Researcher: The target is a leucine-rich repeat domain-containing protein from Bacteroides.

Target sequence: METIVDKHGVEYDIKQKVLIKASPELREEYIIHQNTEIIHPFAFMDCKKIESIVLPDKLQYIGTGSFLGCSALKHIDIPDSVLQISSNTFSGCI

Starting binder: MSKKELKKKIKKKKEELIDAFKKFRDEISKFPYKDIEDSEEIDNFLKKAANVFAIIKEPDEKGLEKLEEAKKLFEEALKEWEKLKEEIKKKKQ

Co-folded model of the target and the binder:
Amino acid sequence: METIVDKHGVEYDIKQKVLIKASPELREEYIIHQNTEIIHPFAFMDCKKIESIVLPDKLQYIGTGSFLGCSALKHIDIPDSVLQISSNTFSGCI
Amino acid sequence: MSKKELKKKIKKKKEELIDAFKKFRDEISKFPYKDIEDSEEIDNFLKKAANVFAIIKEPDEKGLEKLEEAKKLFEEALKEWEKLKEEIKKKKQ
């Protein structure tokens, strides 16, 4: 498995097109890499300083609990490409 | 114990549980997404783990009892995760 960490500390699996894990130091706005199709479970967990995350047009799946504890995140626009969001796990993501 | 001392103790315990949960998340992140997709058992487990973290993040008004409950649920989740890892290994032929 081949992974890369970008200049903001966000880890991606290049071949699988997965955002694996974000950095807790993310702040203000983060734009997810355009080729990303999957956000791994808990990827942005407890990113307390992020205010906006821009989801790419190719995104298909948002993992369970990806935005838990993002206390500064005001809202997030879900692109039409997303095929599945687990509705049963939003109890921790309001 | 004073109200100030109680709040400090709650915040410290909460931070310890959050740090422990982040280490647990790091273990889950090591599994390729394709190894965890299509498993109803793993999906149900992930939802339970998310609920434990949500409890840890709740406002501290009900005090240490709520955090001790979350710690207990977290320890149970860690045991369940060890069993699920064995099942993933078995499916890999």
């Amino acid at each position: 498995m081949e992974t890369i960490v970008d200049k903001h500390g966000v880890e991606y699996d290049i071949k699988q097109k997965v955002l694996i894990k974000a950095s807790p130091e993310l702040r203000e706005e983060y734009i997810i890499h355009q080729n990303t199709e999957i956000i791994h479970p808990f990827a942005f967990m407890d990113c307390k300083k992020i205010e906006s995350i821009v989801l790419p047009d190719k995104l298909q799946y948002i993992g369970t609990g990806s935005f838990l504890g993002c206390s500064a995140l005001k809202h997030i626009d879900i692109p039409d490409s997303v095929l599945q969001i687990s509705s049963n796990t939003f109890s921790g993501c309001i | 114990m004073s109200k100030k001392e109680l709040k400090k103790k709650i915040k410290k315990k909460k931070e310890e549980l959050i740090d422990a949960f982040k280490k647990f998340r790091d273990e889950i992140s090591k599994f390729p997404y394709k190894d965890i997709e299509d498993s109803e058992e793993i999906d149900n487990f992930l939802k339970k783990a998310a609920n434990v973290f949500a409890i840890i993040k709740e406002p501290d008004e009900k005090g240490l009892e709520k955090l001790e409950e979350a710690k207990k649920l977290f320890e149970e989740a860690l045991k369940e995760w060890e069993k699920l890892k064995e099942e993933i290994k078995k499916k890999k032929q």

Modeller: Every structure and effect here comes from computed predictions, with nothing measured.

Researcher: What does D19→N + S29→A + A50→L + L84→K do to the binder?

Modeller: It is predicted to destabilize the complex greatly, leaving no reliable pose. Binder A50 lies against target F42, where leucine may be too bulky, but any of the edits could be responsible.

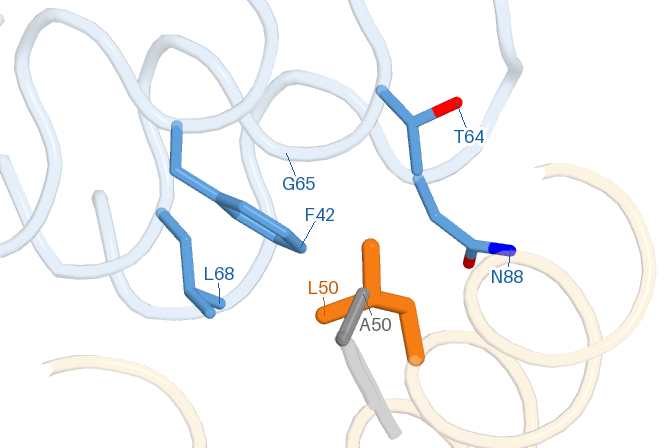
Binder A50→L near target F42, T64 and L68, with the old side chain gray, the new one orange and target residues blue. Only one of the repeated predictions is pictured each time, with dashes for its possible hydrogen bonds; the description keeps to bonds found in a majority of the models.

Researcher: And L46→E, in helix 3?

Modeller: Predicted binding is sharply reduced. The leucine rests on target P41 and T64. Glutamate hydrogen-bonds to target T64 and N88 but leaves P41, and binder K57 loses its salt bridge to target D46. Those new bonds probably cannot repay the cost of putting a charge in a nonpolar contact.

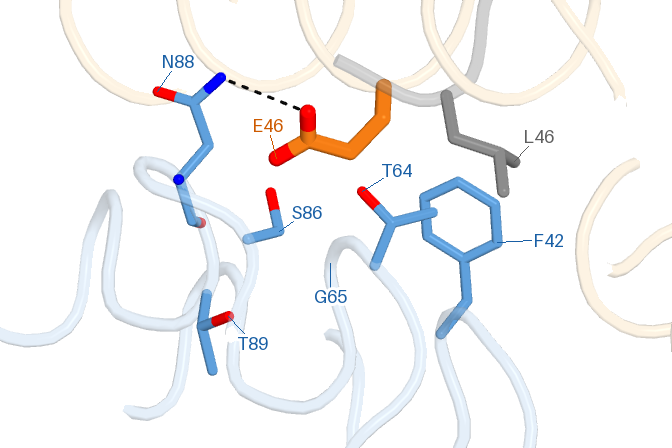
Binder L46→E near target F42, T64 and N88, with the old binder overlaid on the new pose.

Researcher: What about I28→L + S29→T + P32→N + F53→L?

Modeller: Predicted binding is essentially unchanged, so the parent stays. Binder L28 and T29 lean on target H40, while N32 gives up proline's contact with target M1. Binder L53 keeps target M45 and L68, trading D46 for F42. Gains and losses may cancel.

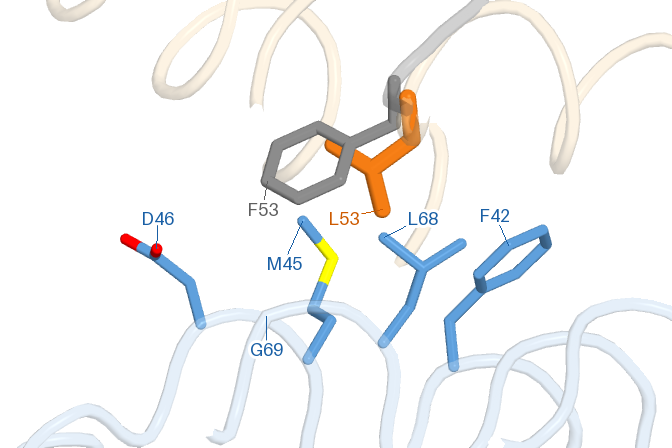
Binder F53→L near target F42, M45, D46 and L68.

Researcher: How does F21→L + F31→Y + D43→Y + L46→M fare?

Modeller: This mutant comes out behind in the prediction. Binder L21 keeps target M45 but no longer reaches F42, and binder R25 loses its hydrogen bond to that residue's backbone. Binder M46 adds contact there, Y31 keeps its backbone bond to target H40, and Y43 only grazes the surface. A looser hold around target F42 is one possible cause.

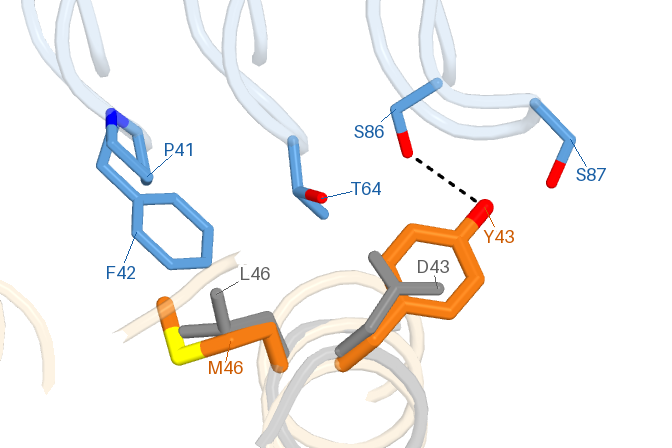
Binder L46→M + D43→Y near target P41, F42, T64 and S86.

Researcher: What happens with P32→E + F53→Y?

Modeller: The pair is predicted to strengthen binding and becomes the parent. Binder Y53 keeps the ring against target M45, D46 and L68 and adds a hydrogen bond to D46, although binder K22 loses its salt bridge there. In the binder's loop, E32 touches target M1 as proline did. Neither edit can be credited alone.

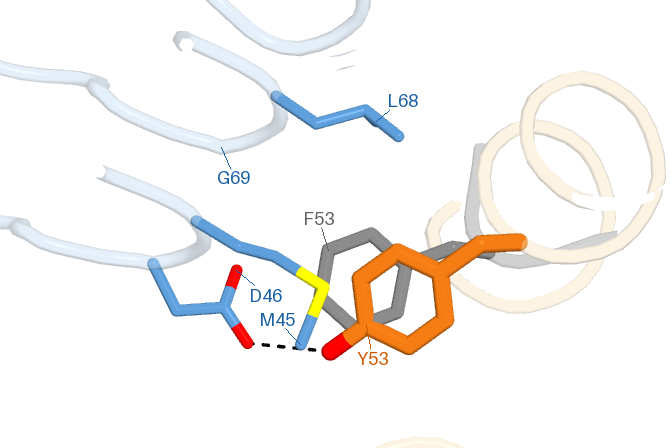
Binder F53→Y near target M45, D46 and L68.

Researcher: On that parent, what about K22→F + K34→H + A54→E + A77→V?

Modeller: Predicted binding is improved, and all these edits carry forward. Binder K22 was only brushing the target, whereas phenylalanine covers target P24, M45 and D46. Binder H34 reaches target I38 and Y61, where lysine had no lasting contact. Binder E54 extends far enough to hydrogen-bond with target N88 and S91, and binder N51 also bonds to N88. Binder V77 stays off the interface. Filling underused positions probably helps, though each edit's share is unknown.

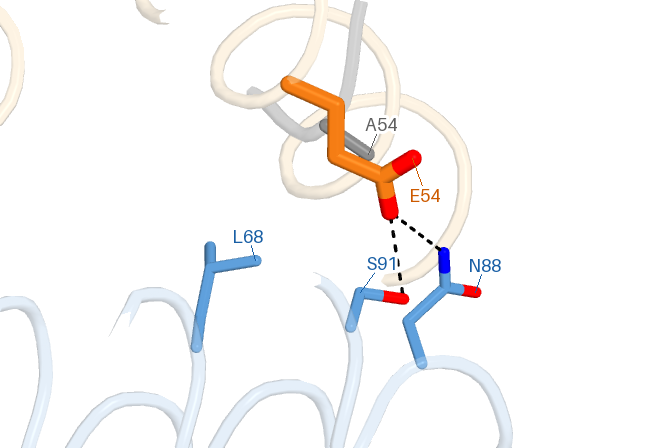
Binder A54→E near target L68, N88 and S91.

Researcher: And F21→R + F22→W + I36→V + Y53→F?

Modeller: That mutant falls far behind in the prediction. Binder R21 gains a salt bridge to target D46 but abandons F42 and M45, while binder K57 loses its own bridge. Binder W22 keeps only target P24, V36 leaves target P41, and F53 shifts from target D46 toward F42. The lost nonpolar contact plausibly outweighs the new charge pair.

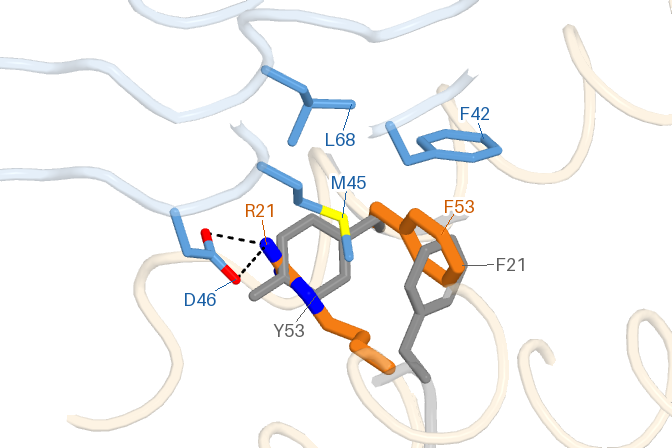
Binder Y53→F + F21→R near target F42, M45, D46 and L68.

Researcher: What does Y53→F do by itself?

Modeller: It is predicted to stabilize the complex and gives the new parent. The hydrogen bond to target D46 goes, but the ring still meets M45, D46 and L68. Binder D43 gains a bond to target T64, and binder E54 settles against target L68. The hydroxyl appears dispensable in this background, and the previous mutant's drop probably came from its other edits.

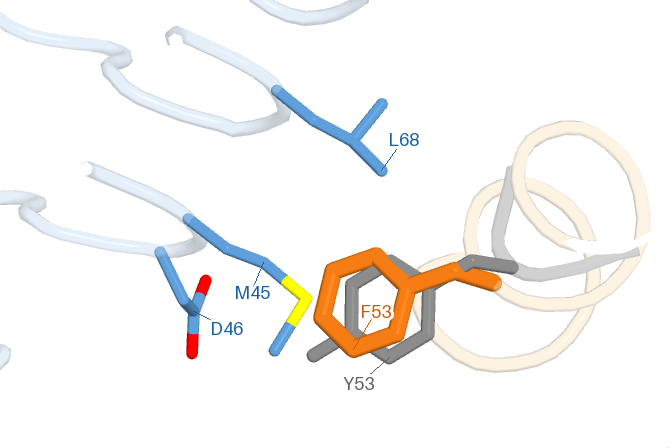
Binder Y53→F near target M45, D46 and L68.

Researcher: What about L84→F, in helix 4?

Modeller: It is predicted to weaken binding greatly, although neither side chain has lasting contact with the target. The pose shifts: binder K14 and I18 engage target D46 and M45, while binder F22 loses target P24 and D46. The ring may disturb the binder's own helix packing, but the contacts cannot establish that.

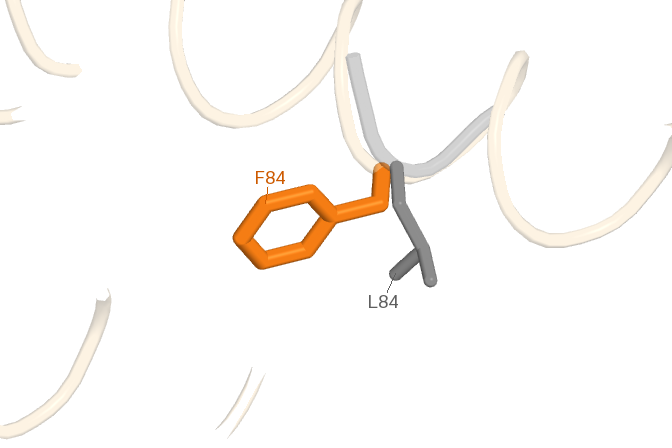
Binder L84→F, with the old binder overlaid on the new pose and no target residue near enough to draw.

Researcher: How does Y33→E + A50→F compare?

Modeller: Predicted binding is greatly reduced. Binder Y33, in helix 2, spreads across target I38, H40, P41, Y61 and G63, and glutamate keeps only I38 and Y61. Binder F50 adds target G65 and L68, yet binder L46 leaves target P41 and D43 loses its bond. Removing a broad ring and wedging in another could both hurt.

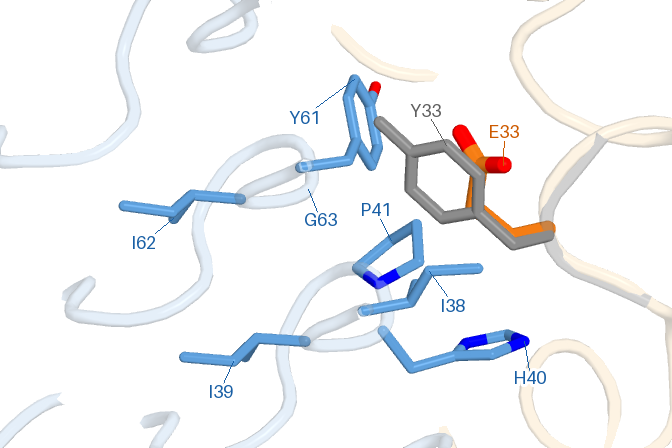
Binder Y33→E near target I38, H40, P41, Y61 and G63.

Researcher: And F24→Y, in helix 1?

Modeller: It comes out behind in the prediction. Either ring only skims target F42, and binder L46 loses contact with target P41. The contacts do not really explain the result.

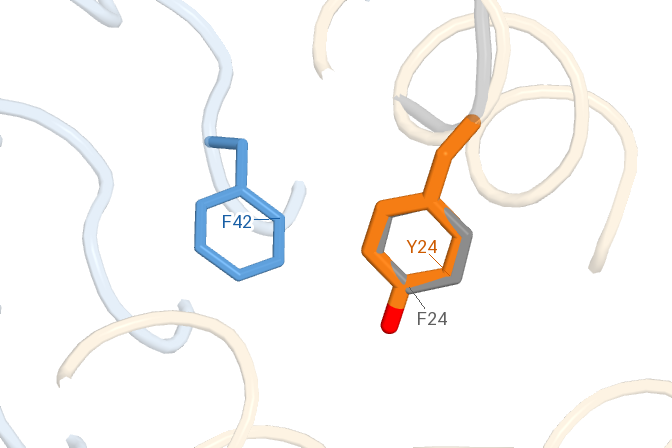
Binder F24→Y near target F42.

Researcher: What happens with R25→V?

Modeller: It is predicted to weaken binding. Arginine lies along target K21, F42 and M45 and hydrogen-bonds to the backbone of F42 and A43. Valine keeps contact with F42 and M45 but is short and has no side-chain donor, so losing those bonds is the likely cost.

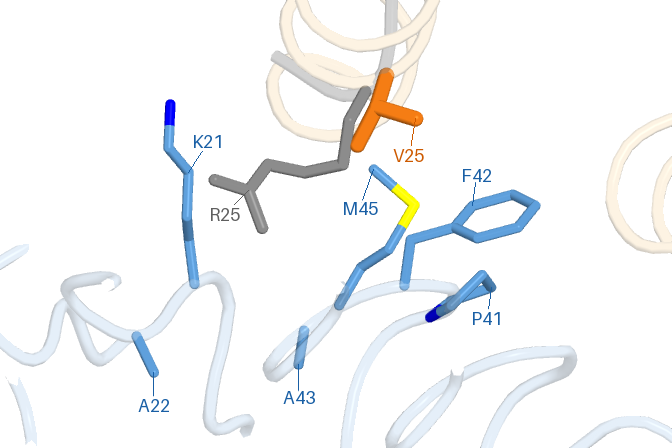
Binder R25→V near target K21, F42, A43 and M45.

Researcher: And R25→Y + E54→Y?

Modeller: The complex is predicted to be strongly destabilized, with no dependable pose to inspect. Both original side chains make hydrogen bonds, binder R25 to the target backbone and E54 to target N88 and S91. Rigid rings probably cannot reproduce that geometry.

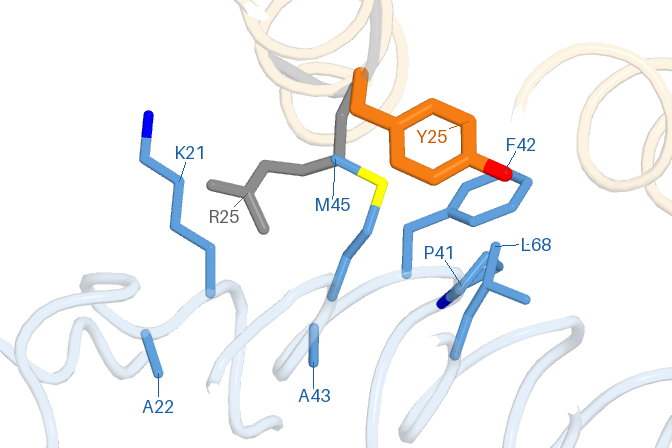
Binder R25→Y near target K21, F42, A43 and M45, with the mutant overlaid on the parent's pose.

Researcher: What about A49→L + K57→R, both in helix 3?

Modeller: Predicted binding is reduced. Binder R57 keeps the salt bridge to target D46 and adds contact with G69. Binder L49 presses on target F42, which alanine hardly reached, while binder F21 loses it. Leucine may be displacing a useful neighbor, though the edits are not separated.

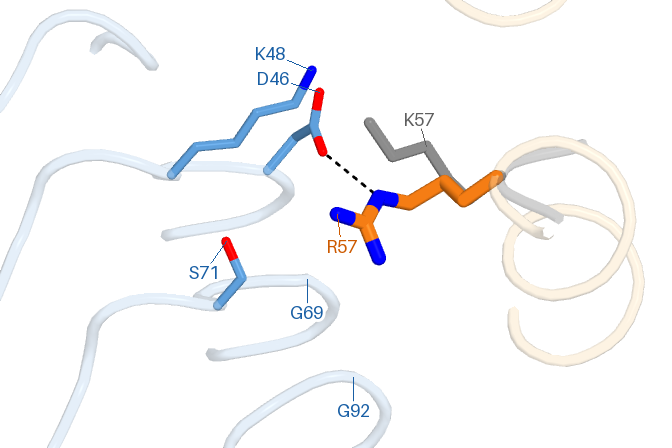
Binder K57→R near target D46, K48 and G69.

Researcher: How does I28→H + N51→S do?

Modeller: It trails the parent in the prediction. Binder H28 gains firmer contact with target P41, but binder I36 loses it, and binder E37 loses its bond to the backbone of target T64. At binder position 51, serine drops asparagine's hydrogen bond to target N88, probably because it is shorter.

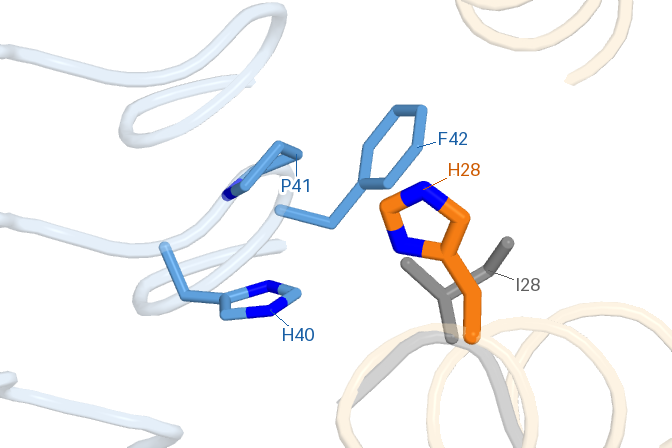
Binder I28→H near target H40, P41 and F42.

Researcher: And R25→I + S29→Y + E32→R + K47→D?

Modeller: This is predicted to weaken binding severely, and no trustworthy pose emerges. The edits remove the side chains through which binder R25 bonds to the target backbone and K47 to target S87. Binder S29 and E32 had only glancing contacts. The result fits the other replacements of R25, without singling it out.

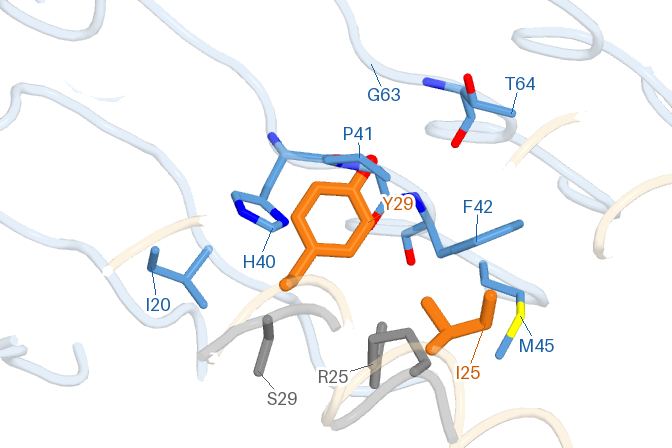
Binder R25→I + S29→Y near target I20, H40, F42 and M45, with the mutant overlaid on the parent's pose.

Researcher: Which design is best overall?

Modeller: The parent obtained with Y53→F, which comes out far ahead of the start in the prediction. Its net edits are K22→F + P32→E + K34→H + A54→E + A77→V.

Final binder: MSKKELKKKIKKKKEELIDAFFKFRDEISKFEYHDIEDSEEIDNFLKKAANVFEIIKEPDEKGLEKLEEAKKLFEEVLKEWEKLKEEIKKKKQ

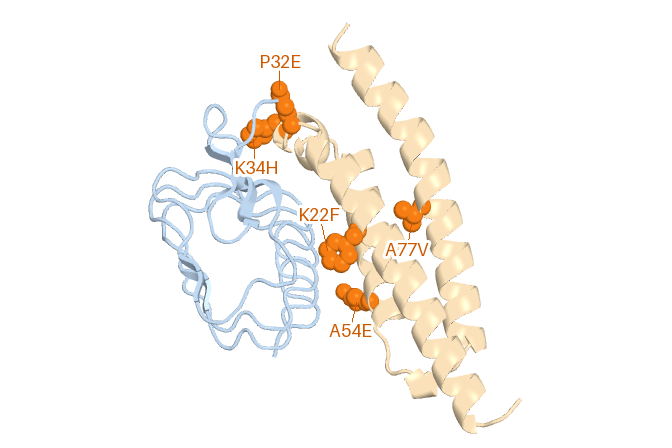
The final complex, with the target pale blue, the binder pale orange and side chains that differ from the start as orange spheres.

Researcher: What does this target want from a binder?

Modeller: The predictions favor nonpolar cover over target P41, F42, M45 and L68, supplied by binder F21, F22, I36, L46 and F53, with a small A50 beside them. A broad aromatic at binder position 33 spans the target surface from I38 to G63, with H34 alongside.

Around that core they favor polar side chains with enough reach. Binder R25 bonds to the backbone of target F42 and A43, and binder D26 and K57 pair with target K21 and D46. Binder E37 and D43 meet target T64, while binder K47, N51 and E54 hold target S87, N88 and S91.

They disfavor replacing binder R25, putting glutamate at 46, adding a hydroxyl at 24, or swapping L84 for a ring, even away from the target. With less certainty, since these edits came in groups, they disfavor charge at binder positions 21 and 33 and bulk at 49 and 50. A new hydrogen bond or salt bridge seems a poor trade when it costs nonpolar contact.